Designing a nanobody against a viral glutaredoxin domain protein

The starting design is a 119-residue nanobody with no well-defined position on its target, a glutaredoxin domain-containing protein from a viral metagenome. Every structure and every effect on binding described here is predicted by computation, and none has been measured.

Target sequence: MEETFVKPEEKAYTIYSKSGCPNCIKVKNFLQEKKQSFRVIDCDDYLIEDKELFLNIIQQLANKSVKTFPMVFHNGKFVGGFEDTINHFDVLNAFSDTDF

Starting nanobody sequence: QVKLEESGGGLVQAGRSLRLSCAASEHLSSDYGVGWFRQAPGKERESVAVINDKKDKISYADSVKGRFTISRDNAKKTLYLQMNSLKPEDTAVYYCAAIDYSEGLKASWGQGTQVTVSS

Residues are numbered sequentially along each chain, not by an antibody scheme. Each design makes one or more replacements in the current lead, the best design so far, and is compared with it. The starting design is the first lead.

The first replacement is Asn52His, in CDR2, where the asparagine has no assignable contacts. The design ranks about the same and is set aside. An imidazole ring in place of the amide still leaves the nanobody without a settled position.

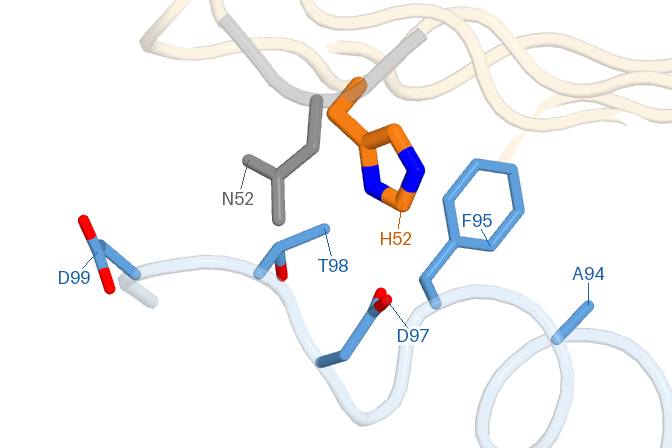
Asn52His near target Ala94, Phe95 and Asp99, with the old side chain in gray, the new one in orange and target residues in blue. Dashes in these pictures mark polar contacts in a single prediction; only those that persist from model to model count as bonds in the text.

Val34Met/Asn52Arg/Ile58Thr alters one CDR1 residue and two in CDR2, none with a known partner. Predicted binding is stronger, and this becomes the current lead. A defined complex appears, with Arg52 lying against target Phe95 and Phe100, while Met34 grazes target Phe95 and Thr58 grazes target Phe100. Arginine's long chain and flat, charged tip suit aromatic rings, but the gain cannot be assigned to any one replacement.

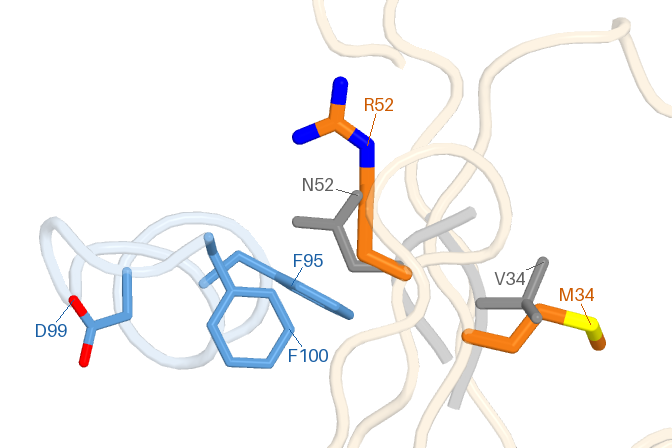
Asn52Arg and Val34Met with target Phe95, Asp99 and Phe100.

Tyr101Lys replaces a CDR3 ring that makes only glancing contact with target Phe95. Predicted affinity holds steady, and the tyrosine stays. The lysine rests on target Phe100, and nanobody Ala97 gains contact with target Val91, but nanobody Ser59 loses its contact with target Phe100. These changes may simply cancel.

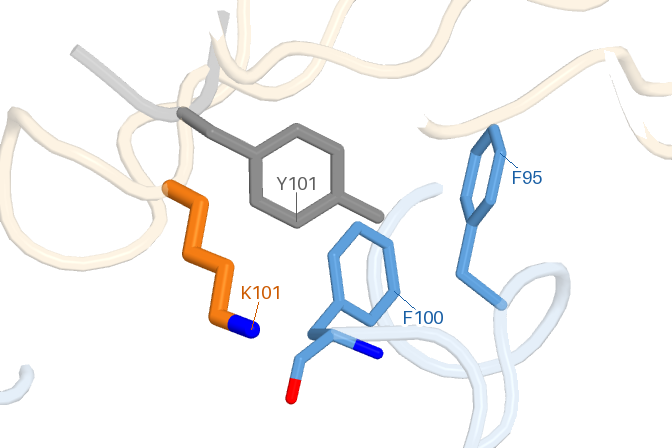
Tyr101Lys with target Phe95 and Phe100.

In Gly33Ser/Ile99Leu/Tyr101Phe, the original Gly33 of CDR1 and Tyr101 both brush target Phe95, while Ile99 of CDR3 sits against Val91, Leu92 and Phe95 on a target helix. The design ranks far worse and has no reliable placement. Each change looks mild, yet leucine branches differently from isoleucine, and serine needs room that glycine does not. Either could disturb the fit, though their effects are not separated here.

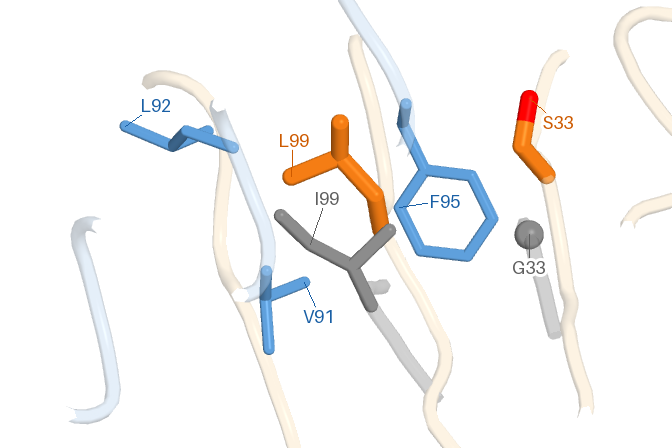
Ile99Leu and Gly33Ser with target Val91, Leu92 and Phe95.

Leu105Tyr changes a CDR3 residue whose backbone forms a hydrogen bond with target His88. The ranking is essentially unchanged, so the leucine is retained. The tyrosine spreads over target Val91, Leu92, Phe95 and Ser96, and nanobody Tyr101 settles onto target Phe95. However, the backbone bond is no longer seen, and nanobody Glu44 approaches the like charge of target Glu33, which may offset the added packing.

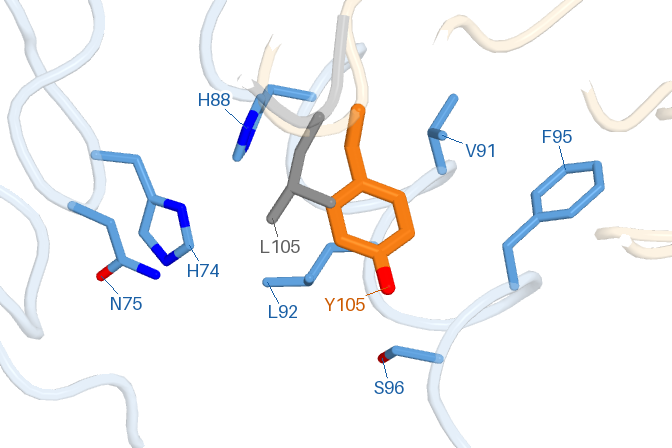
Leu105Tyr with target His88, Val91, Leu92, Phe95 and Ser96.

Met34Thr/Ile99Tyr/Ala107Leu involves the methionine at the edge of target Phe95, the isoleucine on the helix, and a CDR3 alanine that contacts target Val91. Predicted affinity falls sharply, and no dependable complex forms in the model. Enlarging two side chains that already meet the helix could crowd it, although the loss of methionine may also contribute.

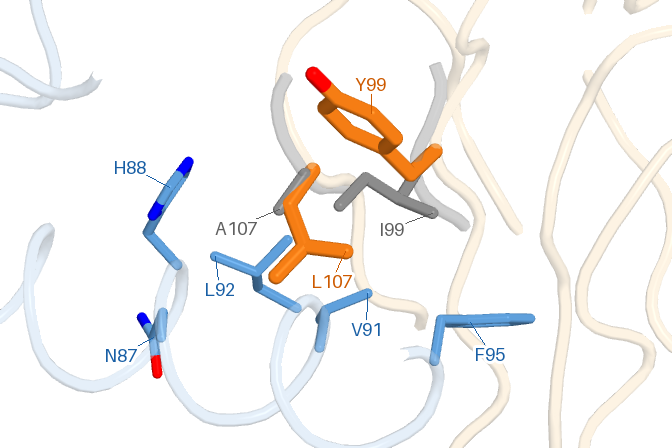
Ile99Tyr and Ala107Leu laid onto the lead's pose, with target His88, Val91, Leu92 and Phe95.

Leu105Lys returns to the residue that bonds through its backbone to target His88. This design ranks worse, and its position on the target is uncertain. Lysine has the same backbone atoms, so the side chain presumably matters as well. A charge may be less welcome near the nonpolar helix face than leucine or tyrosine.

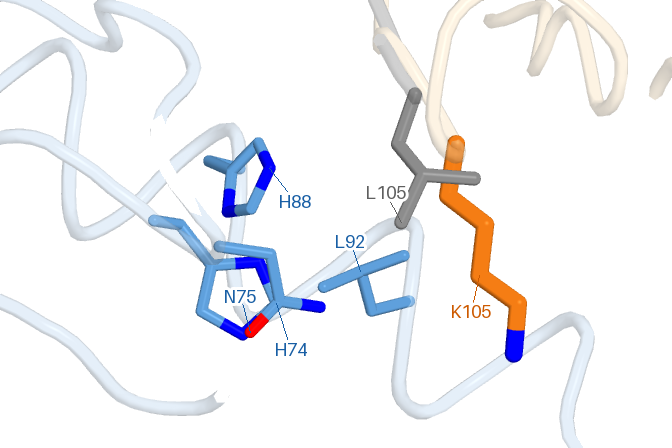
Leu105Lys with target His74, His88 and Leu92.

Gly104Asp adds an acid where CDR3 passes lightly by Lys77, on a target strand. Predicted binding is about as strong as before, and the glycine remains. The aspartate lies against that lysine without forming a salt bridge. Nanobody Arg52 gains a hydrogen bond to the backbone of target Ala94, and nanobody Tyr101 sits more fully on target Phe95, but these additions bring no clear benefit.

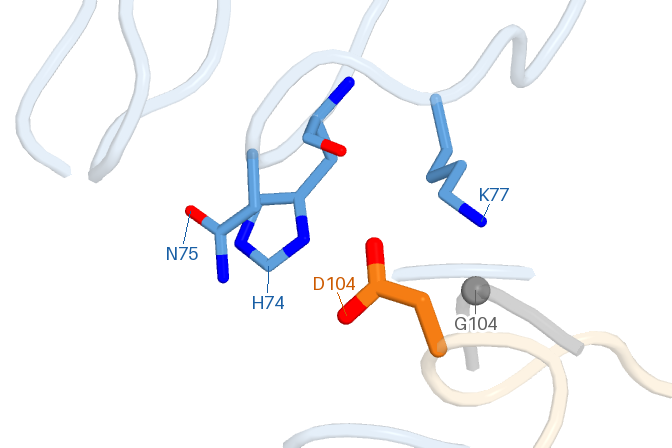
Gly104Asp with target His74, Asn75 and Lys77.

Glu103Asp shortens a CDR3 side chain that has no persistent contact with the target. Predicted affinity rises, and the design becomes the current lead. The aspartate has no steady partner either, so contacts do not explain the gain. An effect on the shape of the loop is one possibility.

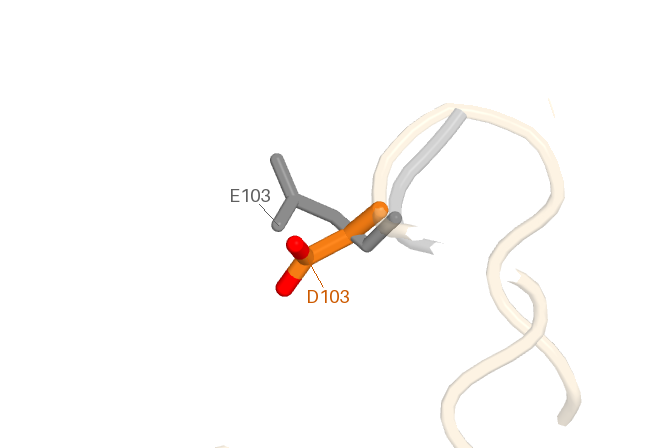
Glu103Asp, with no target residue close enough to be drawn.

Ser59Thr/Leu105Val/Ala107Leu spans two loops. In this lead, Ser59 of CDR2 touches target Phe100, Leu105 contacts target His74 and Leu92 while keeping its backbone bond to His88, and Ala107 meets target His88 and Val91. Predicted binding is much weaker, with no settled arrangement of the two proteins. Ala107Leu has now appeared in two large losses, which suggests limited room there, but it has not been tested alone.

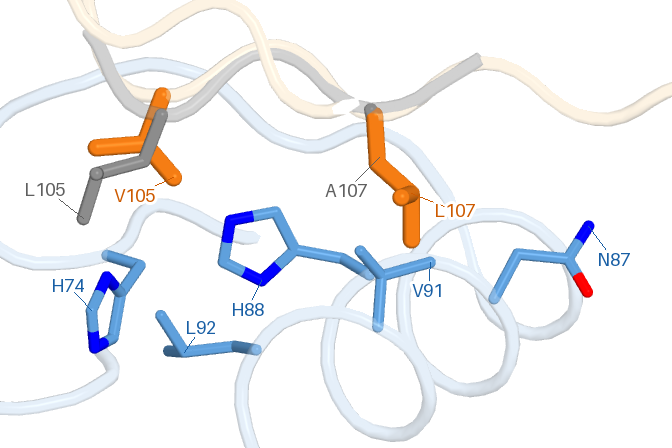
Ala107Leu and Leu105Val laid onto the lead's pose, with target His74, His88, Val91 and Leu92.

Gly104Tyr places a large ring where the glycine skims target Lys77. The design ranks worse. The tyrosine itself is well engaged, hydrogen bonding to both the backbone and side chain of target His74 and lying against His74, Lys77, Val79 and His88. Nanobody Arg52 also gains contact with target Phe95. Elsewhere in CDR2, however, Val50 and Lys55 leave target Phe100, and Lys57 leaves target Asp99. Accommodating the ring apparently costs more at the target's C-terminal tail than it returns locally.

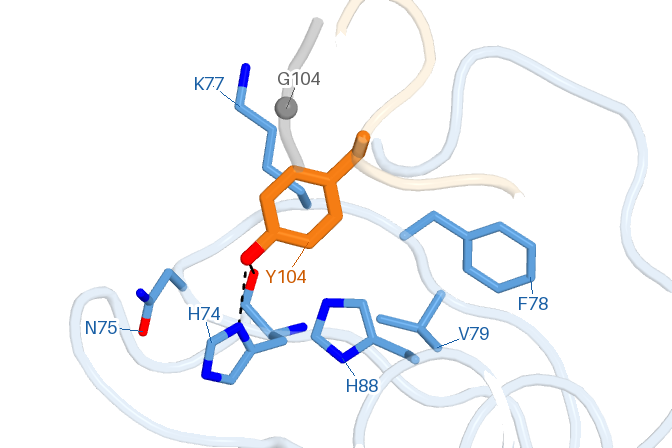
Gly104Tyr with target His74, Lys77, Val79 and His88.

Lys57Arg keeps the positive charge of a CDR2 residue lying against Asp99 and Phe100 in that tail. Predicted affinity drops steeply, and the nanobody no longer has a convincing position. Charge alone is evidently insufficient. The broader tip of arginine may fit poorly where the slender lysine is accommodated.

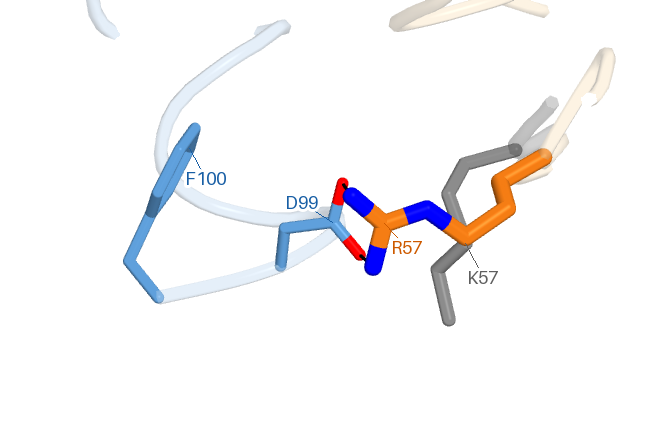
Lys57Arg with target Asp99 and Phe100.

Tyr101Leu puts an aliphatic side chain in place of the ring at the margin of target Phe95. This design ranks far better and becomes the current lead. The leucine packs directly against that phenylalanine, and neighboring contacts rearrange. The backbone hydrogen bond to target His88 passes from nanobody Leu105 to Gly104, Leu105 meets target Lys77, and framework Trp109 gains contact with target Asp90. A compact, nonpolar side chain probably seats the loop on the helix better than either tyrosine or lysine.

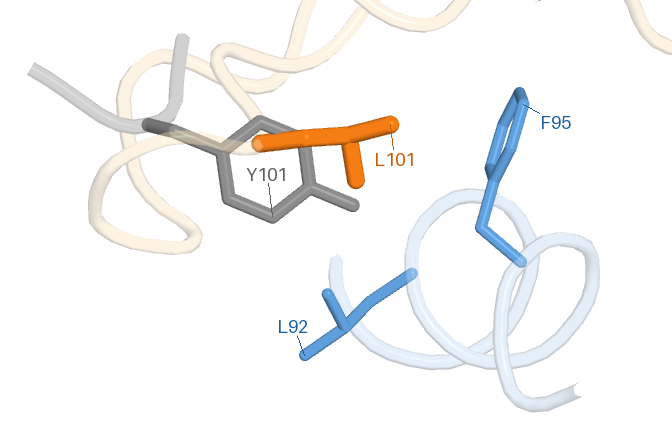
Tyr101Leu with target Leu92 and Phe95.

Met34Asn makes a polar residue of the methionine, which has only slight contact with target Phe95. Predicted binding is far weaker. The asparagine retains that light touch, but nanobody Lys57 loses its packing and a salt bridge with target Asp99, and nanobody Ala107 parts from target His88. Position 34 usually points into the core of a nanobody, so methionine may act mainly by supporting the binding loops.

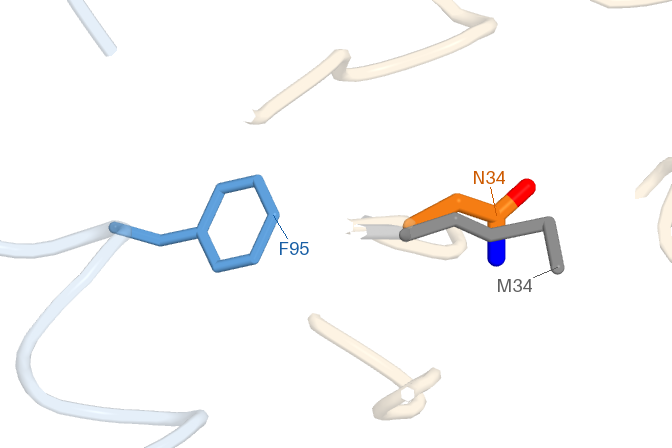
Met34Asn with target Phe95.

Lys57Glu reverses the charge of the lysine, which in this lead lies along target Asp99 and Phe100 and forms a salt bridge with the aspartate. The design ranks far worse. Glutamate still contacts target Phe100 but no longer engages Asp99, as expected when two acids repel. Taken with the arginine result, this suggests that the site needs both the charge and the shape of lysine.

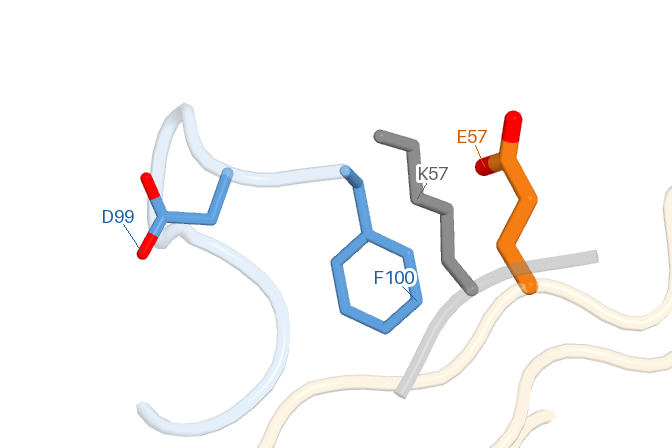
Lys57Glu with target Asp99 and Phe100.

In Lys55Gln/Thr58Asn/Gly104Phe, the original Lys55 lightly touches target Asp99 and Phe100, Thr58 brushes target Phe100, and the Gly104 backbone bonds to target His88. Predicted affinity falls a long way. Phe104 keeps the backbone bond and reaches target Leu92, but neither new CDR2 residue holds a steady contact. Nanobody Lys57 loses its packing and salt bridge with target Asp99, and nanobody Ala97 loses target Val91. The weakened hold on the tail recalls Gly104Tyr, although here the CDR2 replacements could equally be responsible.

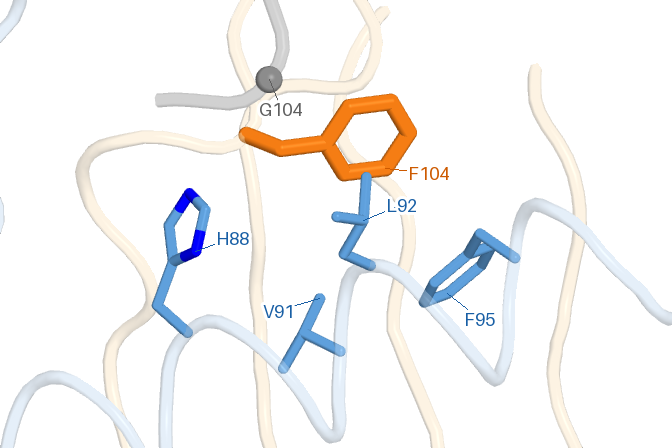
Gly104Phe with target His88, Val91, Leu92 and Phe95.

Arg52His/Ile99Gly/Leu105Lys changes the arginine on target Phe100, the isoleucine on target Val91, Leu92 and Phe95, and the leucine beside target Lys77. The design ranks much worse and cannot be placed with confidence. Glycine removes a central nonpolar side chain, histidine has less reach than arginine, and the new lysine could repel the target's. Any of these may contribute, and Leu105Lys was already unfavorable alone in an earlier lead.

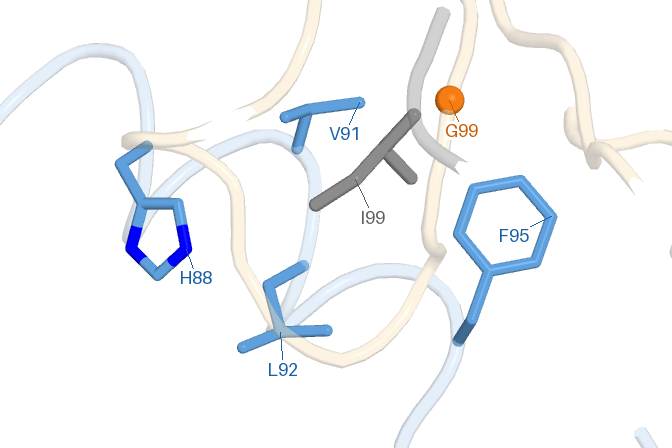
Ile99Gly laid onto the lead's pose, with target His88, Val91, Leu92 and Phe95.

Gly33Asn adds a side chain at the CDR1 position that just reaches target Phe95. Predicted binding becomes much weaker, and the defined complex is lost. This single replacement agrees with the earlier design containing Gly33Ser. There may be no space for a side chain beside the target's ring, or the loop may need glycine's backbone freedom.

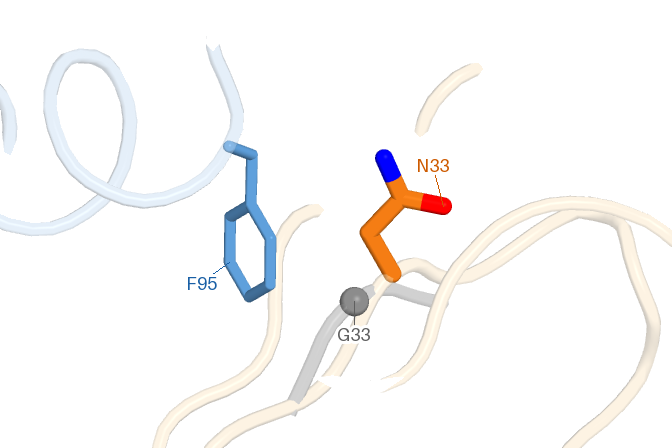
Gly33Asn with target Phe95.

Leu105Tyr is now made in a lead where the leucine rests on target Lys77. Predicted affinity falls, and the replacement is not kept. The tyrosine contacts the same lysine, but nanobody Lys57 loses its salt bridge with target Asp99. This replacement was neutral before, so its effect seems to depend on how the rest of CDR3 sits.

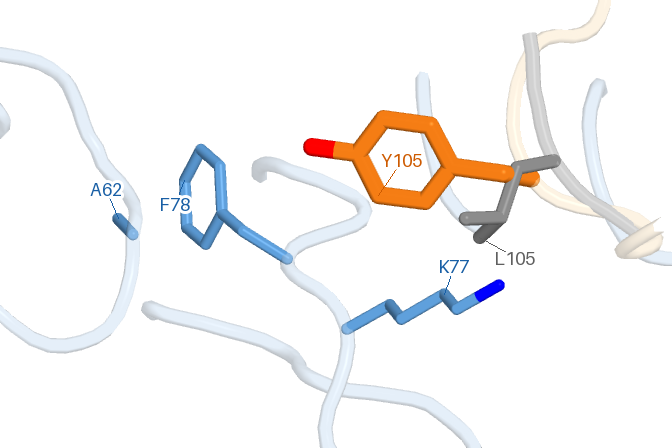
Leu105Tyr with target Ala62, Lys77 and Phe78.

The best design overall is therefore the lead established by Tyr101Leu, carrying Val34Met/Asn52Arg/Ile58Thr/Tyr101Leu/Glu103Asp. It ranks far better than the starting design, and its interface is predicted with confidence.

Final nanobody sequence: QVKLEESGGGLVQAGRSLRLSCAASEHLSSDYGMGWFRQAPGKERESVAVIRDKKDKTSYADSVKGRFTISRDNAKKTLYLQMNSLKPEDTAVYYCAAIDLSDGLKASWGQGTQVTVSS

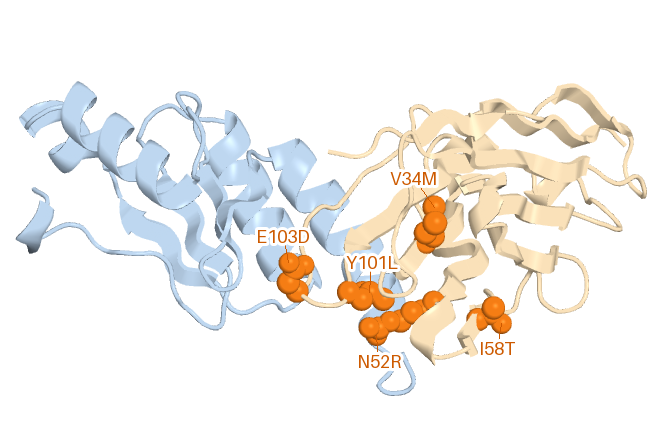
The whole final complex, with the target in pale blue, the nanobody in pale orange and the side chains that differ from the start as orange spheres.

The predictions favor a binder that covers the target's helix around Val91, Leu92 and Phe95 with closely fitted nonpolar side chains. Nanobody Ile99 contacts that whole patch, Leu101 rests on Phe95, and the small Ala97 and Ala107 meet target Val91 and His88. The Gly104 backbone bonds to target His88, and Leu105 lies against target Lys77. Framework residues, none of them varied, extend the interface. Phe37 covers target Val91 and Ala94, Trp109 lies on target Asn87, Asp90 and Val91, and Arg45 hydrogen bonds to target Asn87 and pairs with Asp90. Nanobody Glu44 pairs with target Lys34, though it also sits near the like charge of target Glu33.

The predictions also favor a hold on the target's tail. Nanobody Val50, Arg52, Lys57 and Ser59 gather around target Phe100, and Lys57 supplies the positive charge for target Asp99. Supporting this arrangement, the preferred nanobody residues are glycine at 33, methionine at 34 and aspartate at 103.

The changes to avoid in the nanobody are arginine or glutamate at 57, asparagine at 33 or 34, an aromatic ring at 104, and lysine or tyrosine at 105. Altering Ile99 or enlarging Ala107 also looks risky, although those changes were only tried in combination with others. Across these designs, extra contacts from a bulky side chain bring no predicted gain when they come at the expense of the hold on the target's tail.